The target is a putative gamma-glutamylcyclotransferase from Oxalobacteraceae.

Target sequence: MSTPIFTYGSLMFLQVWSRVVRGSYRSAPATLAGHARFALKDETYPGVIVQADSKVAGLLYFEVSAPDVAALDAFEGHEYRRVPVGVTLESGETVEAHTYLYLLPEKLSDSPWLPEAFQMERFIGSYCREKLGE

Starting minibinder: MKRLLEIFEELYEVYIEPLGEDPDVDLSEYTSEEIEESIKENIPGLDDSDPDWAQIVFNVKYMKKKYFKYFLEYLKEQ

Co-folded model of the target and the binder:
Amino acid sequence: MSTPIFTYGSLMFLQVWSRVVRGSYRSAPATLAGHARFALKDETYPGVIVQADSKVAGLLYFEVSAPDVAALDAFEGHEYRRVPVGVTLESGETVEAHTYLYLLPEKLSDSPWLPEAFQMERFIGSYCREKLGE
Amino acid sequence: MKRLLEIFEELYEVYIEPLGEDPDVDLSEYTSEEIEESIKENIPGLDDSDPDWAQIVFNVKYMKKKYFKYFLEYLKEQ
Repeated sequence: MSTPIFTYGSLMFLQVWSRVVRGSYRSAPATLAGHARFALKDETYPGVIVQADSKVAGLLYFEVSAPDVAALDAFEGHEYRRVPVGVTLESGETVEAHTYLYLLPEKLSDSPWLPEAFQMERFIGSYCREKLGE
Repeated sequence: MKRLLEIFEELYEVYIEPLGEDPDVDLSEYTSEEIEESIKENIPGLDDSDPDWAQIVFNVKYMKKKYFKYFLEYLKEQ
């Protein structure tokens, strides 16, 4: 029992991913059409919402185990909902996966989230520590 | 994690350590394609057949030098 998971934010960084999941999973670059990724107003991590004519680049993990999906759900918490989506691989193949939609659009800024702007130290020192009990 | 430690230790030595002492330096100015081609040429045994390839390329490009060091320390403790 496994689930393909598409990630687009902090979980793309191995420092975060390895703290949340215990298994090792094959991954590939993928694109999520019909969605946009924005930085949160007062945080270093992003949210994705449905938005026509936009797309989000991220990483697809192909066969995430049920225990690790549960760990991801707990890590994302109440502000995200895991939903089914179609993502497109570099080959053009479409894969049915799950991703984490952000539920509080009022907390999103108007700025696209950029991986190079991720403040890892701030994220690990507050959010990651609180969610993982470190 | 032992395999990832060996991979990222070599990536650090080849790509990150030579960038000097700026803790915030990374390779985000290069395209993923440029990074992929360099890794294939310069890191023996590592190419796009690796199951972790996408994560490796992403993290080489975007992980700042100071976080790279922390990640290596984390992997050693696992």

Every structure and every effect on binding described here is a computer prediction, not a measurement.

Once F to K at position 71 is introduced, the predicted interaction is far weaker than for the starting binder, which is the working design until a variant improves on it. F71, in the binder's fourth helix, rests against target L14 and Q15. With lysine there, the binder cannot be placed reliably on the target. A charged, flexible side chain is probably a poor substitute for a ring that covers a leucine.

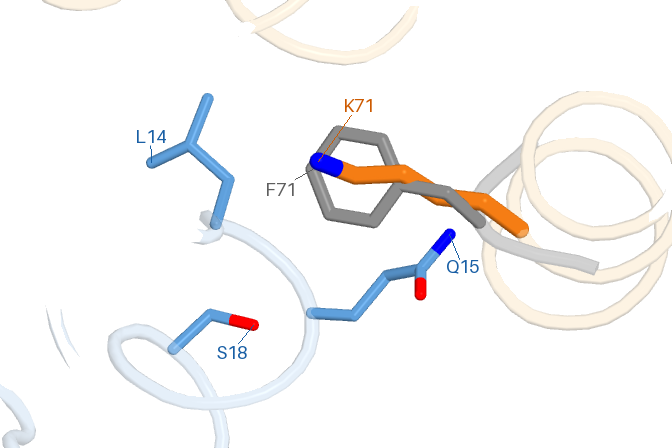
F to K at position 71, laid onto the earlier pose, with the old side chain gray, the new one orange and target L14, Q15 and S18 blue. Each close-up shows one of several predicted models, with close polar atoms joined by dashes; the text goes by what most predictions agree on, which may be fewer bonds.

The next design models Y to K at position 67, which appears to impair binding severely. Y67, also in the fourth helix, lies against target M120 and E121 and hydrogen-bonds to their backbone, while its own backbone bonds to target Q15. The lysine variant has no dependable pose. Lysine might have been expected to pair with target E121, so a nearby opposite charge is evidently no guarantee of a gain.

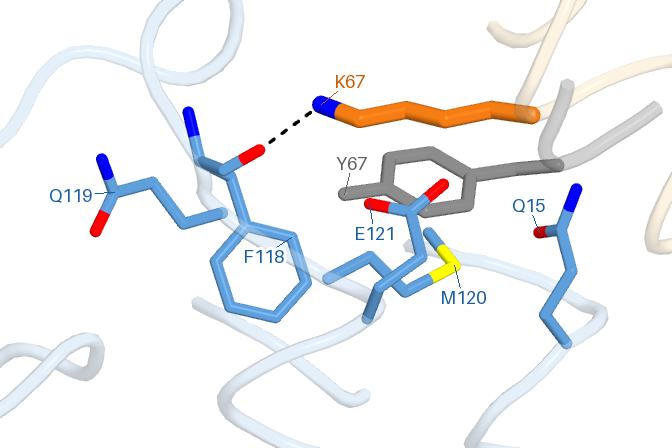
Y to K at position 67, near target Q15, M120 and E121.

Following Q to F at position 55, the target is expected to be bound far less well than by the working design. Q55, in the binder's third helix, touches target L14 and Y61 and hydrogen-bonds to the latter. Phenylalanine cannot make that bond and needs more room, either of which could explain why no clear binding mode emerges.

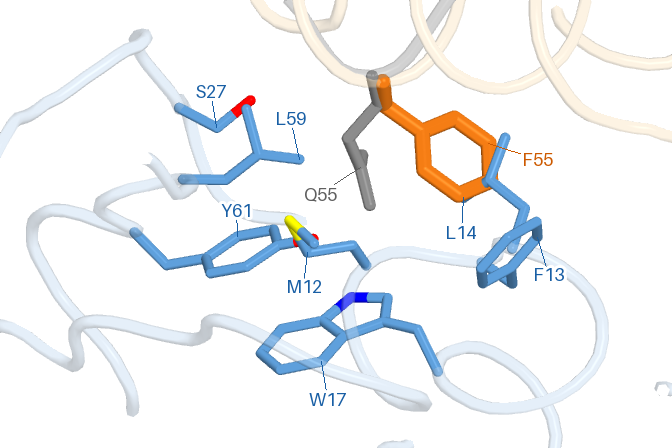
Q to F at position 55, laid onto the earlier pose among target residues including L14, W17 and Y61.

Applied to the working design, F to A at position 58 strongly disfavors predicted binding. From the third helix, F58 reaches a nonpolar patch formed by target M12, F13 and P115. Alanine's methyl group probably leaves most of that patch uncovered, and the binder's placement becomes uncertain.

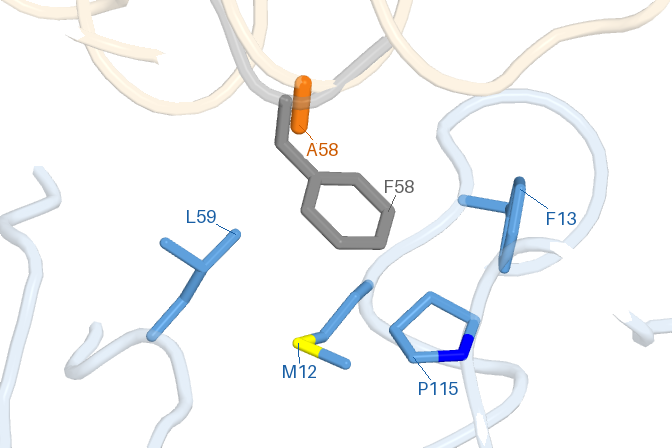
F to A at position 58, laid onto the earlier pose beside target M12, F13, L59 and P115.

Once Q to I at position 55 and F to Y at position 71 are introduced together, the modeled interaction weakens, and no trustworthy pose remains. Isoleucine, like phenylalanine, cannot supply the hydrogen bond to target Y61. Tyrosine keeps the ring at position 71 but brings a hydroxyl to a site beside target L14 and Q15. Either edit could be responsible, since neither is tested alone.

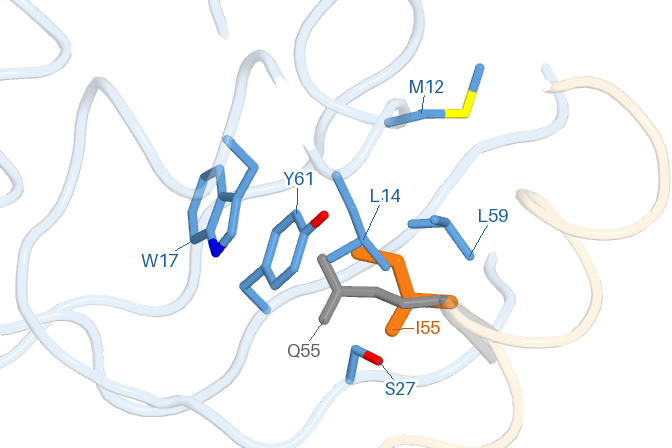
Q to I at position 55, with target residues including L14, W17 and Y61.

Modeled next is A to L at position 54, and it appears to damage binding badly. A54, in the third helix, sits against target A28 and P29, on a strand. The leucine variant finds no convincing position on the target. An alanine at an interface often marks a close approach between two backbones, and leucine may simply not fit.

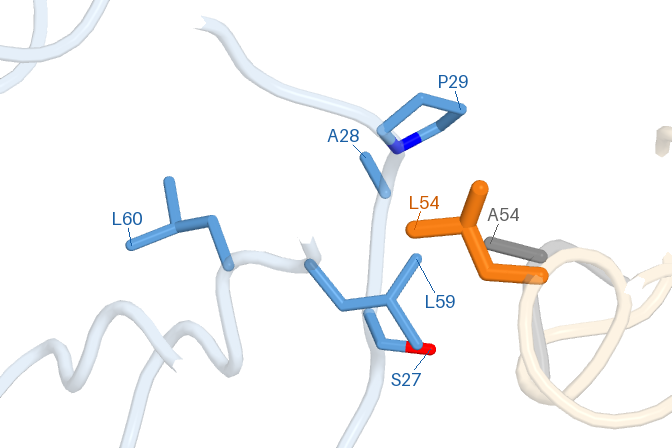
A to L at position 54, laid onto the earlier pose near target S27, A28 and P29.

Following P to I at position 51, the target is predicted to be bound about as well as before, and the edit is not kept. P51, in a binder loop, touches target R26 and shares a backbone hydrogen bond with target S27. Isoleucine makes no lasting contact, but binder D52 now touches R26 and bonds to S27. Elsewhere, binder Q55 loses its packing against target Y61, and binder Y67 its bond to the target M120 backbone. The new loop contacts may offset these losses.

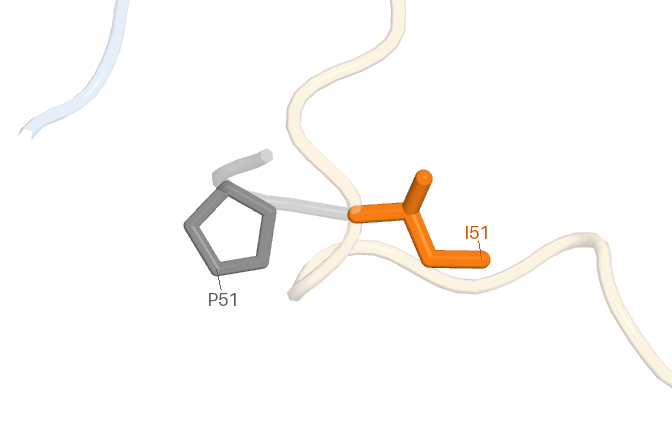
P to I at position 51, with the old binder laid onto the new pose and no target residue close enough to draw.

Applied together, N to W at position 59 and Y to I at position 62 heavily disfavor computed binding. Both sit in the third helix. N59 hydrogen-bonds to the backbone of target M12 and L14 and lies against target F13 and L14, while Y62 covers target F13, P115 and E116. No reliable complex is obtained. Tryptophan may crowd a small polar site, and isoleucine may cover less than tyrosine, but the two effects cannot be separated.

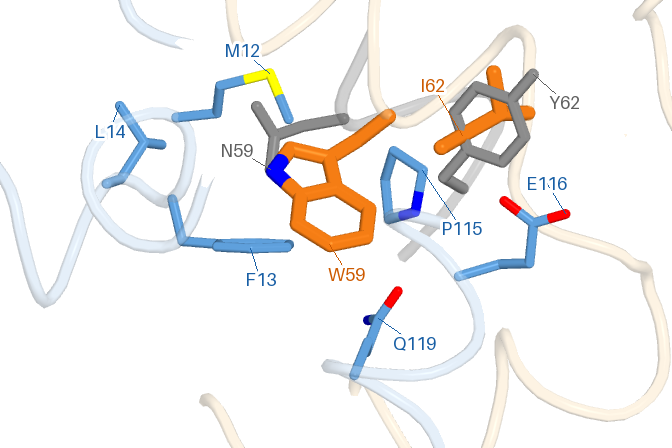
N to W at position 59 and Y to I at position 62, near target M12, F13, L14, P115 and E116.

Once F to L at position 58 is introduced, the predicted interaction weakens sharply and the pose is unresolved. Leucine is hydrophobic and much larger than alanine, yet it does not stand in for phenylalanine against target M12, F13 and P115. This suggests that the patch needs the reach or flat shape of the ring as well as its nonpolar character.

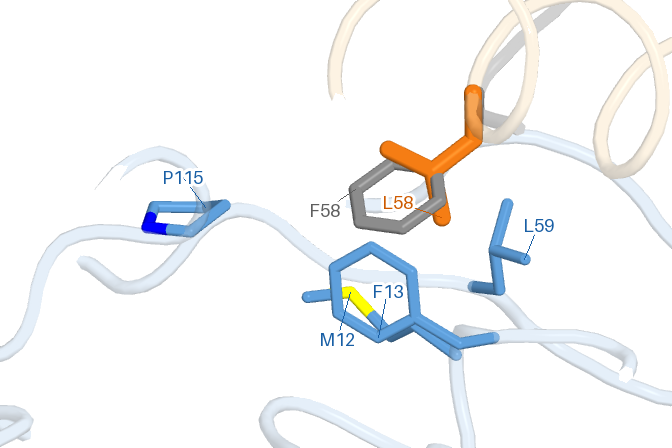
F to L at position 58, beside target M12, F13, L59 and P115.

The edit modeled here is Y to R at position 67, and it appears to impair binding greatly. Where tyrosine meets target Q15, M120 and E121, arginine yields no pose firm enough to read contacts from. Its resemblance to the lysine result suggests that a long, positive side chain is unwelcome here, although the contacts do not show why.

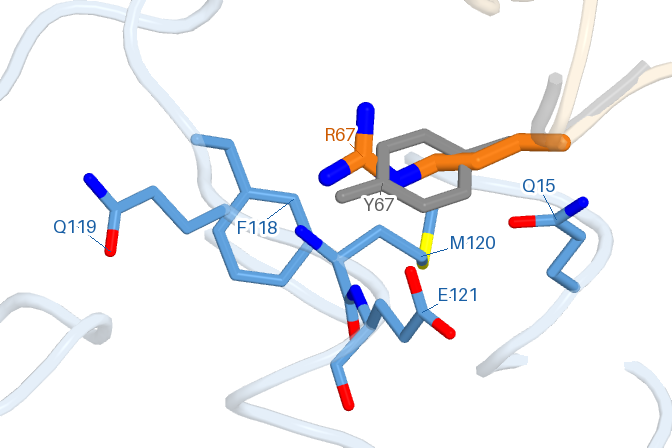
Y to R at position 67, near target Q15, M120 and E121.

Following F to Y at position 58, the target is expected to be held much more weakly than by the working design. The ring is preserved and only a hydroxyl is added, yet the binder no longer settles convincingly. There may be no room for that hydroxyl among target M12, F13 and P115, or no hydrogen-bond partner to repay the cost of taking it out of water.

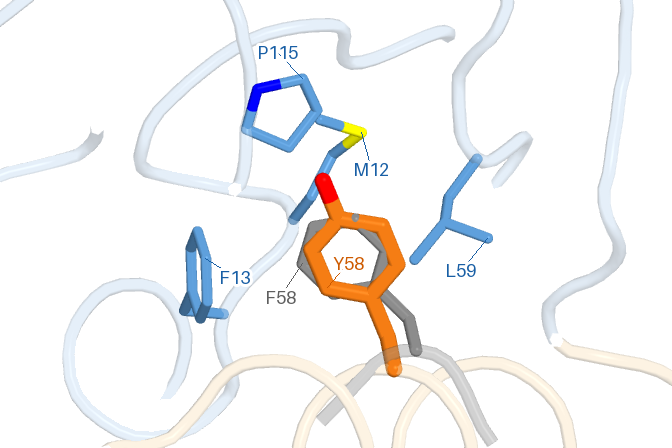
F to Y at position 58, beside target M12, F13, L59 and P115.

Applied to the working design, N to V at position 59 strongly disfavors modeled binding and leaves the placement in doubt. An asparagine amide can both donate and accept hydrogen bonds, which suits the backbone of target M12 and L14. Valine's side chain does neither. The nonpolar side chains nearby make this look like a hydrophobic site, but the target's backbone probably needs a polar partner.

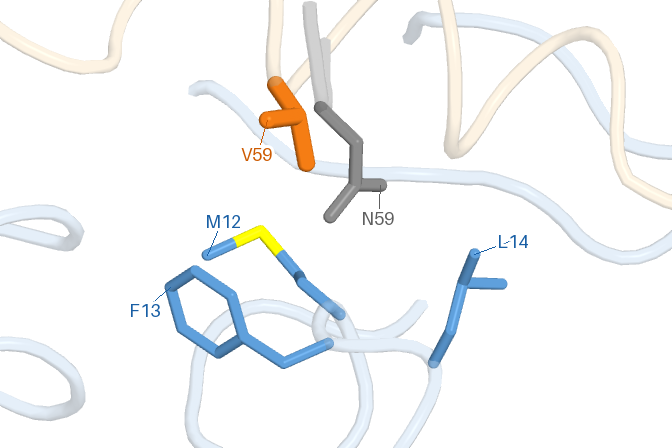
N to V at position 59, beside target M12, F13 and L14.

Once A to L at position 54 and K to R at position 66 are both introduced, the predicted interaction is much weaker, with no dependable pose. K66, in the fourth helix, forms a salt bridge with target E121, which arginine could in principle preserve. Leucine facing target A28 and P29 causes a large loss on its own, so this design says little about arginine except that it offers no rescue.

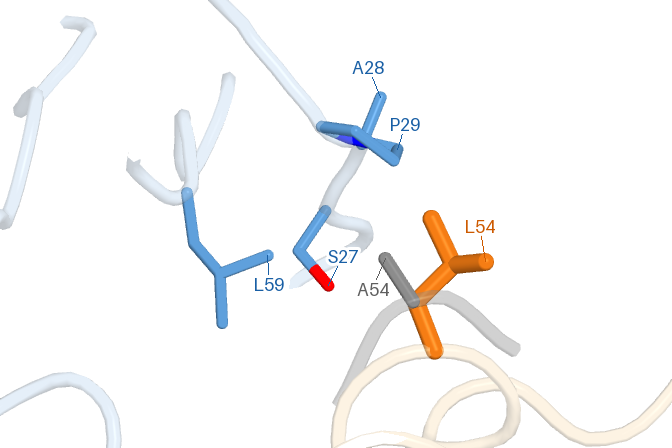
A to L at position 54, near target S27, A28, P29 and L59.

What is modeled in this case is Y to D at position 67, and it appears to enhance binding greatly, so this becomes the working design. Aspartate keeps only the packing against target M120, giving up the tyrosine's hydrogen bonds and its contact with target E121. Meanwhile, binder Y70 comes to rest on target Q15, and binder M1 leaves target S18. A shorter side chain may let the fourth helix seat better, and the contrast with lysine and arginine hints that charge matters too. The contacts alone do not explain so large a gain.

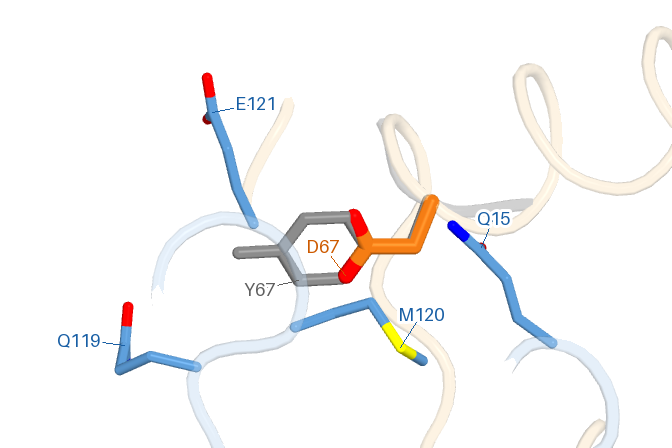
Y to D at position 67, near target Q15, Q119, M120 and E121.

Following D to Q at position 52, the target is predicted to be bound better than by the working design, and the edit is carried forward. In its binder loop, D52 only grazes target Y25, and glutamine brushes just as lightly past target S24, Y25 and S27. A longer, neutral side chain may suit this edge of the site, but such faint contacts offer no firm explanation.

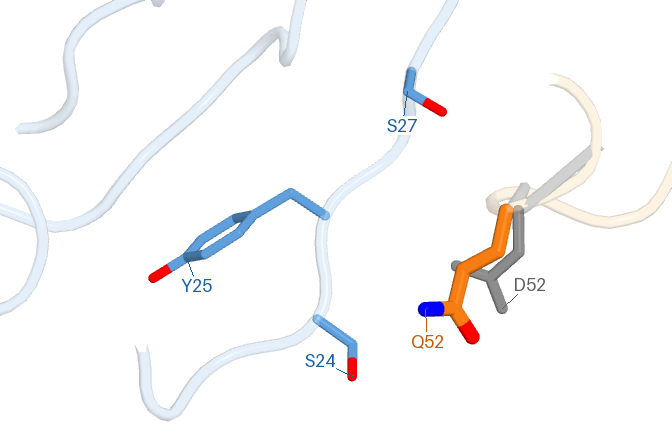
D to Q at position 52, near target S24, Y25 and S27.

Applied as a pair, K to S at position 64 and Y to W at position 74 favor predicted binding, and both join the working design. K64, in a binder loop, hydrogen-bonds to the backbone of target E116, whereas serine has no persistent partner. In the fourth helix, Y74 touches only target R19, while tryptophan spreads over target Q15, S18 and R19. In addition, binder S28 meets target E116, binder M63 meets target F13, and binder D67 bonds to the target M120 backbone. The broader ring is a plausible contributor, but neither edit can be credited separately.

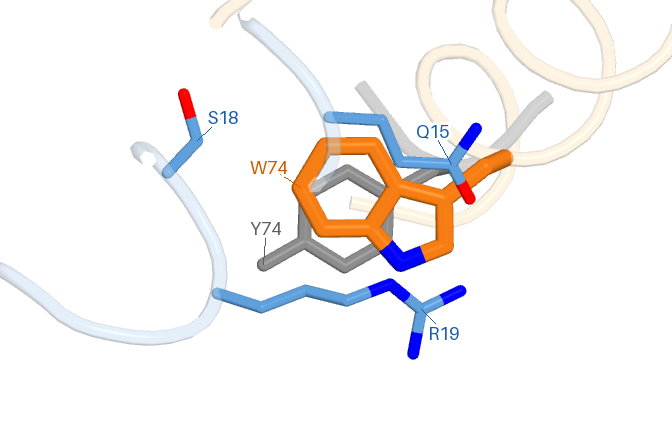
Y to W at position 74, beside target Q15, S18 and R19.

Once M to V at position 63 is introduced, the computed interaction weakens greatly, so methionine stays. M63, in the loop before the fourth helix, touches target F13, and valine touches target F13, Q15 and M120. Binder F71 also gains target S18. However, binder N59 loses its bond to the target M12 backbone, binder F58 loses target L59, and binder S28 loses target E116, while binder D67 comes near the like charge of target E121. The short, branched side chain may shift the binder, adding local contacts at the expense of more valuable ones.

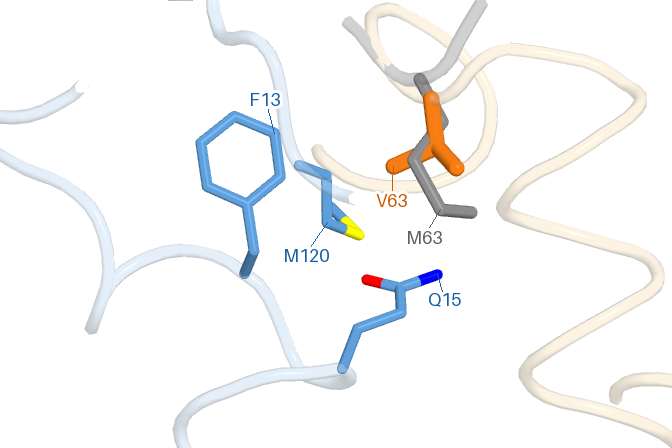
M to V at position 63, beside target F13, Q15 and M120.

The best design overall, predicted to bind far better than the start, is: MKRLLEIFEELYEVYIEPLGEDPDVDLSEYTSEEIEESIKENIPGLDDSDPQWAQIVFNVKYMSKKDFKYFLEWLKEQ

It carries D to Q at position 52, K to S at position 64, Y to D at position 67 and Y to W at position 74, and its interface is modeled with confidence.

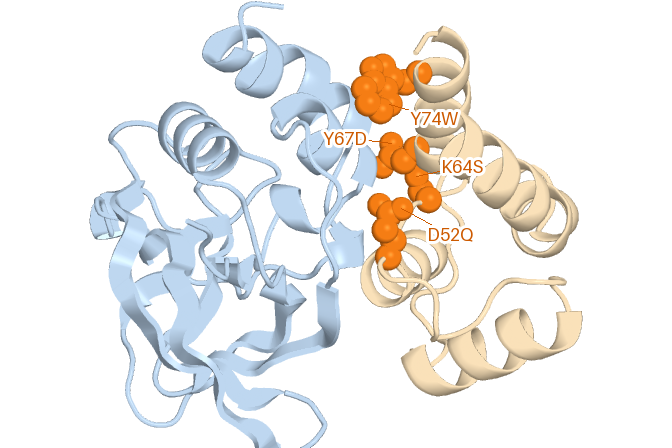
The whole final complex, with the target pale blue, the binder pale orange and the side chains that differ from the start as orange spheres.

The predictions favor a binder whose third helix closely matches the surface around target M12, F13 and L14. That means a small alanine at position 54, glutamine at 55 to bond with target Y61, phenylalanine at 58 for the nonpolar patch, and asparagine at 59 for the target backbone. Binder Y62 extends this face, though it is never varied alone. Around target Q15, R19 and M120, the favored binder residues are methionine at 63, a short, acidic aspartate at 67 and phenylalanine at 71, with the unedited Y70 adding contact. Tryptophan at 74 is favored in combination with serine at 64. The binder loop at positions 51 and 52 is more forgiving, accepting isoleucine at the first and preferring glutamine to aspartate at the second.

The predictions argue against added bulk at binder position 54, nonpolar replacements for the amides at 55 and 59, and even conservative substitutions at 58. They also disfavor valine at 63 and positive side chains at 67 or 71.